Mutating a nanobody against a RelE/ParE family toxin

A lone tyrosine sits among charged, polar and nonpolar side chains on the largely helical site where this nanobody meets its target, a type II toxin-antitoxin system RelE/ParE family toxin from Rhizobiaceae. Every structure here is modeled, so read each effect on binding as a prediction rather than a measurement.

The target sequence: MSAVLFHPRADGDQDEIYRWTVANWGEGKAAAYITGLHAHLERLAQLPGLWRPLSRRLTVLIETDEPIYVSRYRMHYVFFRRLHEGRLGVLRLIDVRRDMPRKLRRELIQMARDPLQ

The starting nanobody: QVQLQESGGGLVQAGGSLRLSCAASERLSRRWIVGWFRQGPGKEREFAAAIILIAGTTYYADSVKGRFTISRDNDKNTVYLQMNSLKPDDTAVYYCAAMPLSPDYVYANPSSYRYWGQGTQVTVSS

Structure prediction before any mutation:
Amino acid sequence: MSAVLFHPRADGDQDEIYRWTVANWGEGKAAAYITGLHAHLERLAQLPGLWRPLSRRLTVLIETDEPIYVSRYRMHYVFFRRLHEGRLGVLRLIDVRRDMPRKLRRELIQMARDPLQ
Amino acid sequence: QVQLQESGGGLVQAGGSLRLSCAASERLSRRWIVGWFRQGPGKEREFAAAIILIAGTTYYADSVKGRFTISRDNDKNTVYLQMNSLKPDDTAVYYCAAMPLSPDYVYANPSSYRYWGQGTQVTVSS
């Protein structure tokens, strides 16, 4: 059973990161980045005490009082939520250098209601 | 622990087609590589095709390029090998295999793959 699941948008974000890294740094560097990202997420899932809420005021939940969390892996922010059985659900991966979407929080809340993979 | 199960093998005449399926016991994330290998009578196991699930990049052995297509079902735990224009030399037990992506992966090397299915027989008659 995987400790980490991904929203389809986060799967797409991974594909984009991989393709860009291959184009600029080669397949070895791209594989290393994705491997490190997954190791980071697995460690994060084991340490929920380290999770940082995106905003204390942004606590919009479907059936529970669970916030949206944020973490950083190298050049990407990871936006995620808590899942049942201690699993972690990744919603988006966004390059730290990009301008944040204007409706990022609203988008993340809507995506948190979607099935994860 | 990932369990793999092949299906779709059988007897087919030369020039025919078969589609093999590799079902995984759980959904494989973007970090996985799935490969197909085959072992003919009296031969060593050899690479046929692989797909890196991240970005969907595919690889083929020269002996099957243009005839075989590897693909993944978007919402299922299944990878397919479509085999067209089959020849008697394609007769083999076909194995699917999986490994996580790593900085030094070698998609064509059977020793790099961590999990293996039990195999499915494909027989191509003249």

Numbering runs sequentially along each chain, with no antibody scheme. All mutations are in the binder.

Carrying glycine in place of Ala55, in CDR2, the binder forms a predicted interaction weaker than that of the starting design. The backbone hydrogen bond to the target's Asp15 survives, but alanine's methyl no longer rests against target Arg19. With nothing gained in exchange, that may be the cost.

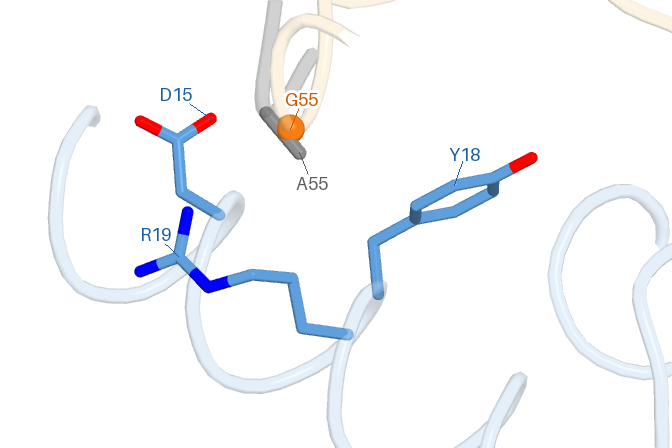
Glycine in place of Ala55 near target Asp15, Tyr18 and Arg19, with the old side chain gray, the new orange and the target blue. Here and below, any dashes link polar atoms that lie close in one sampled model; a bond that most other predictions lack is treated as absent in the text.

The variant with glycine in place of Arg30 and lysine in place of Arg31, both in CDR1, is predicted to bind far worse. Arg30 lies along the target's Asp11, Gln14 and Asp15, forming salt bridges with both aspartates; glycine only grazes the surface. Lys31 keeps the contact with target His38 and adds a salt bridge to Glu42, while binder Ala55 loses its contacts. The missing arginine is a plausible cause, though the mutations come together.

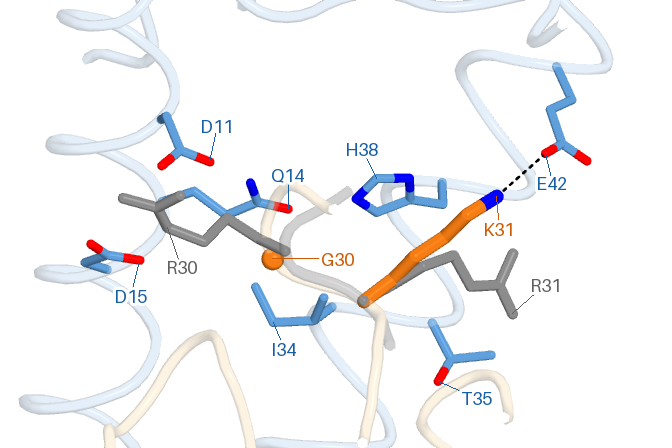
Glycine in place of Arg30 and lysine in place of Arg31, near target Asp11, Asp15, His38 and Glu42.

Introduce isoleucine in place of Arg31 with glycine in place of Ala55, and what you get is a predicted improvement in binding. Where arginine meets only the target's His38, isoleucine also covers Ile34 and Thr35, a patch suited to a branched, nonpolar side chain. Gly55 now makes backbone hydrogen bonds to both target Asp15 and Arg19. Glycine alone does not help and isoleucine is untested alone, so the gain belongs to the pair. Both are carried forward.

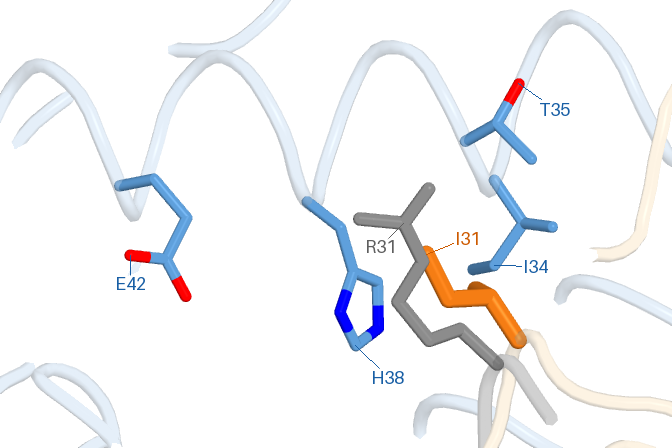
Isoleucine in place of Arg31, near target Ile34, Thr35 and His38.

Relative to the best design so far, methionine in place of Tyr105, in CDR3, is expected to bind about the same. Tyrosine's hydrogen bond to the target's Glu27 disappears, and methionine merely brushes target Tyr18. That bond appears dispensable, but tyrosine stays.

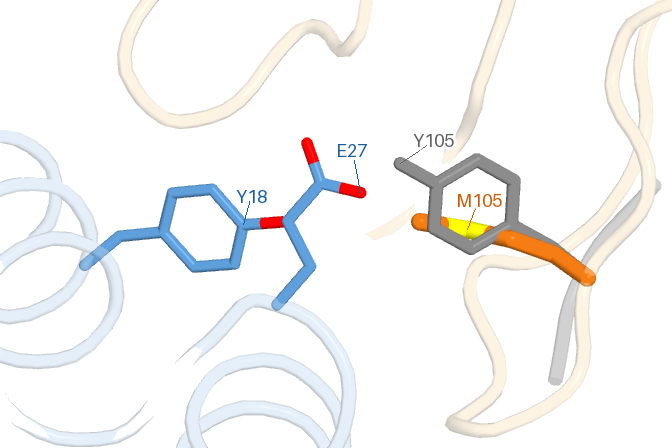
Methionine in place of Tyr105, near target Tyr18 and Glu27.

Carrying proline in place of Ile54, in CDR2, the binder forms a stronger predicted interaction than the best design so far. Isoleucine touches the target's Gln14, Tyr18 and Ile34, whereas proline keeps only Tyr18. Binder Arg30 regains packing against target Asp15 but loses its salt bridge to Asp11. These contacts do not explain the gain; perhaps proline's ring holds the loop in a useful shape. The mutation is carried forward.

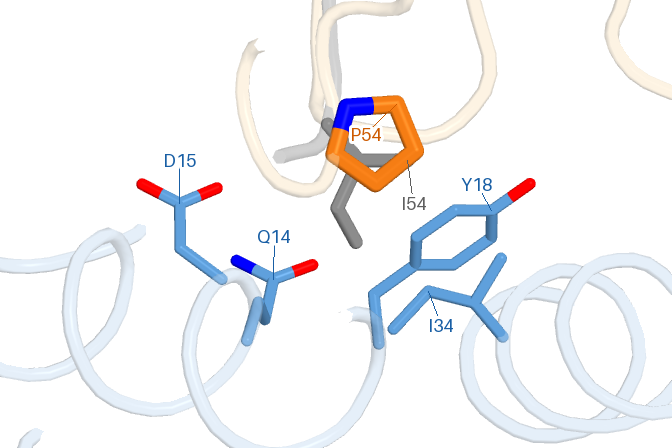
Proline in place of Ile54, near target Gln14, Tyr18 and Ile34.

The variant with threonine in place of Ser102, in CDR3, is predicted to bind about equally. Either residue scarcely reaches the target's Ala31, so the extra methyl seems to have little to do. Serine remains.

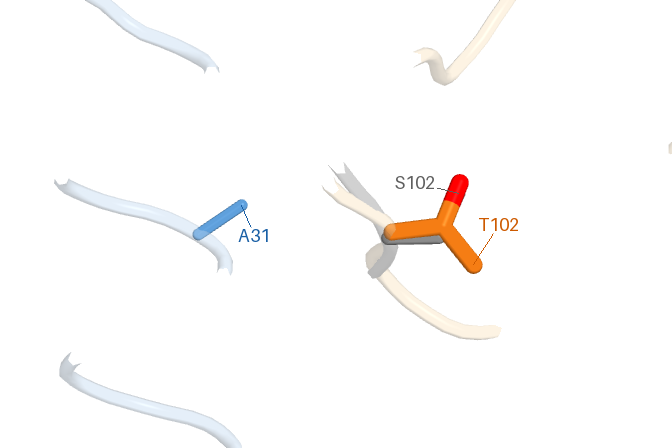
Threonine in place of Ser102, near target Ala31.

Introduce arginine in place of Thr57, in CDR2, with phenylalanine in place of Tyr105, and you get no predicted shift in binding. Threonine has no lasting contact, and arginine just skims the target's Val22 and Glu27. Phenylalanine, lacking the hydroxyl, leans on Glu27 without a hydrogen bond. Neither is kept.

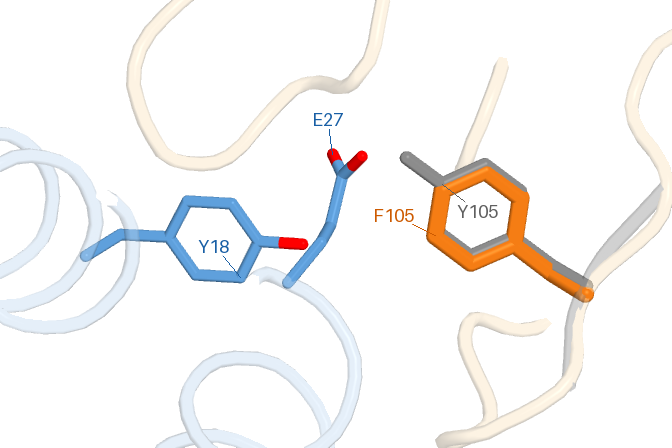
Phenylalanine in place of Tyr105, near target Tyr18 and Glu27.

Relative to the best design so far, glycine in place of Arg27 with isoleucine in place of Pro103 is expected to bind far worse. Arg27, in CDR1, forms a salt bridge with the target's Asp11, and Pro103, in CDR3, fits against target Gly28 and Ala32. The variant cannot be placed reliably on the target, so its contacts are unknown. Lost charge, added bulk or a looser loop could each be responsible.

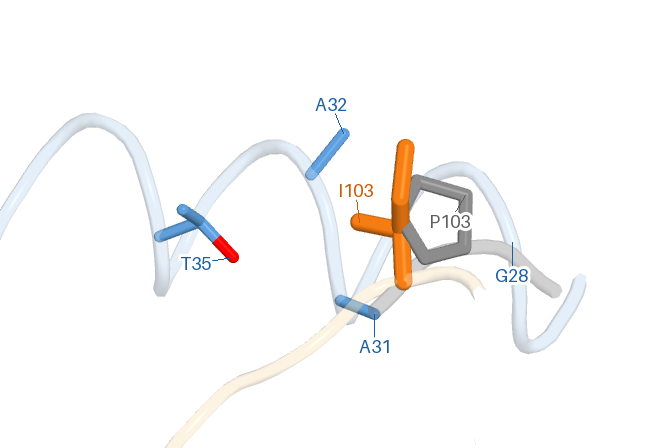
Isoleucine in place of Pro103, near target Gly28, Ala31 and Ala32.

Carrying proline in place of Arg30 and asparagine in place of Ile31, the binder forms a far weaker predicted interaction than the best design so far. Proline touches the target's Phe6 and Gln14 but gives up both aspartates, including the Asp15 salt bridge. The polar asparagine retains target His38 and leaves Ile34 and Thr35. Charge pairing and nonpolar cover go together, so either loss may matter.

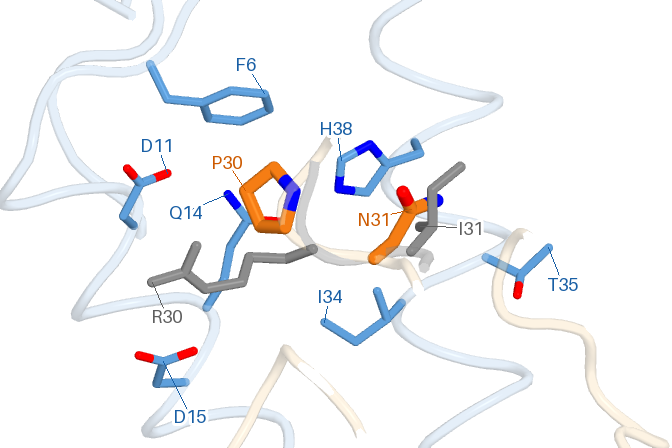
Proline in place of Arg30 and asparagine in place of Ile31, near target Phe6, Asp15, Ile34 and His38.

The variant with serine in place of Glu26 and serine in place of Arg30, both in CDR1, is predicted to bind worse. Glu26 has only a faint contact with the target's Met1 and Ser2 to lose. Ser30 hydrogen bonds to target Gln14 but leaves the aspartates, and the binder's framework Lys76 forms salt bridges with both instead. That substitute charge may explain why the decline is milder than in the other variants lacking Arg30.

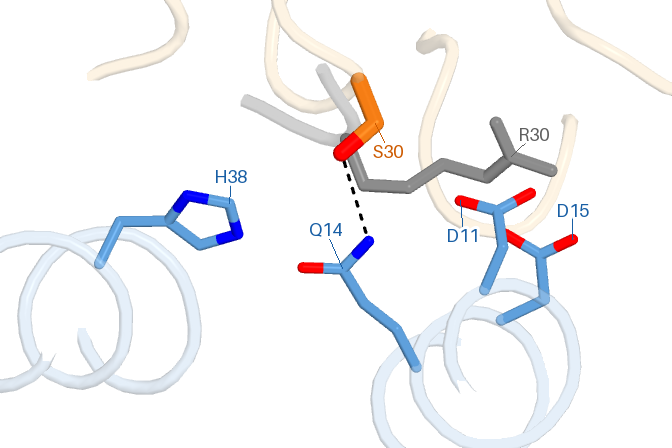
Serine in place of Arg30, near target Asp11, Gln14 and Asp15.

Introduce isoleucine in place of Gly55 and what you get is a large predicted decline in binding. Glycine's backbone lies close enough to hydrogen bond with the target's Asp15 and Arg19, while the variant finds no convincing position on the target. Alanine fits here in the starting design, but a bulky, branched side chain likely crowds the helix or distorts the loop.

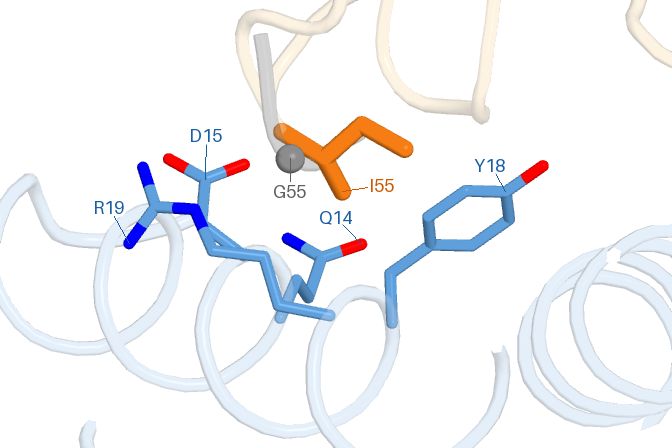
Isoleucine in place of Gly55, laid onto the earlier design's pose near target Asp15, Tyr18 and Arg19.

Relative to the best design so far, phenylalanine in place of Tyr105, now alone, is expected to bind about the same. Packing against the target's Glu27 again replaces the hydrogen bond, suggesting that the hydroxyl adds little. Tyrosine is retained.

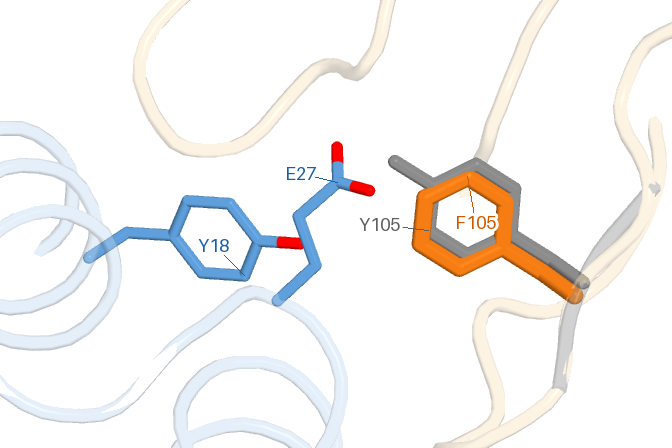
Phenylalanine in place of Tyr105, beside target Tyr18 and Glu27.

Carrying threonine in place of Ser29, in CDR1, the binder forms a predicted interaction that matches the best design so far. Both small hydroxyl side chains make only glancing contact with the target's His38, so this position looks peripheral. Serine stays.

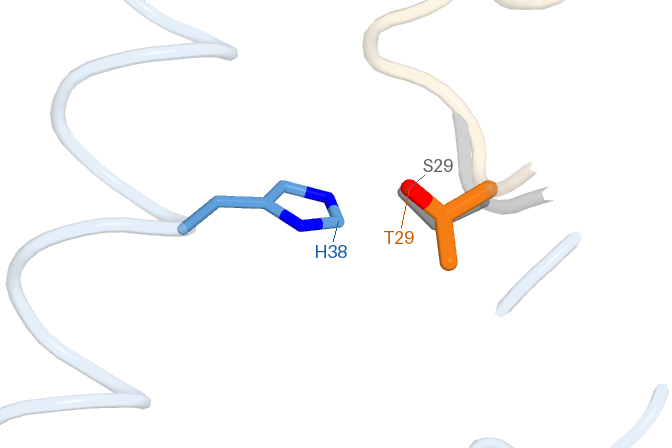
Threonine in place of Ser29, near target His38.

The variant with arginine in place of Thr57, on its own, is predicted to bind about equally. Arginine forms a salt bridge with the target's Glu27 where threonine offers nothing steady, yet it earns no place in the design. Fixing a flexible charge and stripping its water can cost as much as the pairing returns, which may happen here.

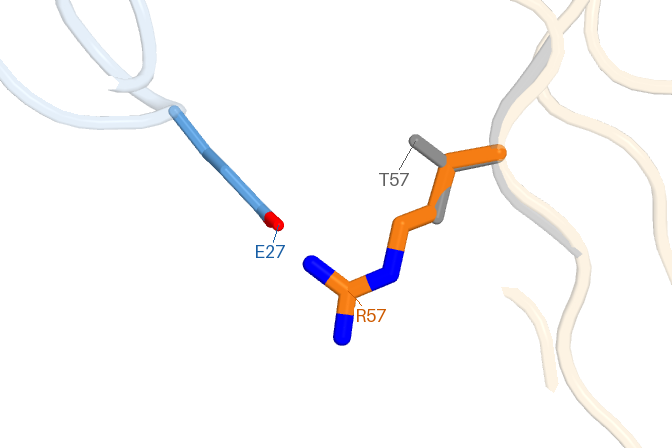
Arginine in place of Thr57, near target Glu27.

Introduce aspartate in place of Tyr105 and you get a predicted decline in binding. The hydrogen bond to the target's Glu27 goes, aspartate finds no stable partner, and binder Pro103 slips off target Ala32. Since methionine and phenylalanine lose that bond harmlessly, the likelier trouble is a negative charge near Glu27, or the loss of nonpolar bulk.

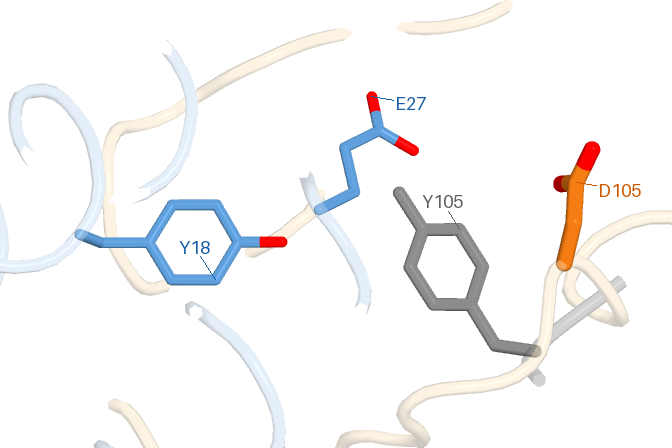
Aspartate in place of Tyr105, near target Tyr18 and Glu27.

Relative to the best design so far, serine in place of Pro54 is predicted to bind worse. Serine still touches the target's Tyr18, but binder Arg30 stops packing against target Asp15. With both isoleucine and serine trailing proline, the ring's rigidity is a reasonable explanation.

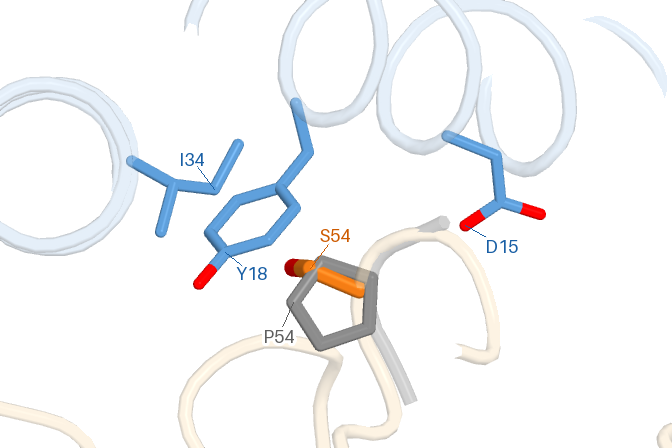
Serine in place of Pro54, near target Asp15, Tyr18 and Ile34.

The best design overall, predicted to bind better than the start, carries isoleucine in place of Arg31, proline in place of Ile54 and glycine in place of Ala55.

Its sequence: QVQLQESGGGLVQAGGSLRLSCAASERLSRIWIVGWFRQGPGKEREFAAAIILPGGTTYYADSVKGRFTISRDNDKNTVYLQMNSLKPDDTAVYYCAAMPLSPDYVYANPSSYRYWGQGTQVTVSS

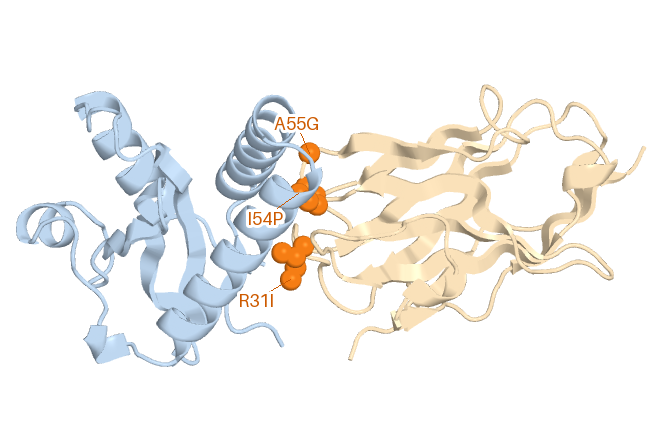
The final complex, target pale blue and binder pale orange, with side chains that differ from the start as orange spheres.

The predictions favor positive charge facing the target's Asp11 and Asp15, supplied by binder Arg27, Arg30 and framework Arg72; every variant lacking Arg30 fares worse, though each carries a second mutation. They favor nonpolar cover of target Ile34, Thr35 and His38 by binder Ile31, paired with Gly55, whose backbone reaches target Asp15 and Arg19. Target Tyr18 is best met by proline at binder position 54, alongside Ile52 and Leu101, while binder Pro103 sits against target Gly28 and Ala32. Near target Glu27, binder position 105 accepts tyrosine, phenylalanine or methionine, and an extra salt bridge from position 57 brings no predicted gain. The changes to avoid are bulk at binder position 55, serine at 54, aspartate at 105 and removal of the CDR1 arginines that face the aspartates.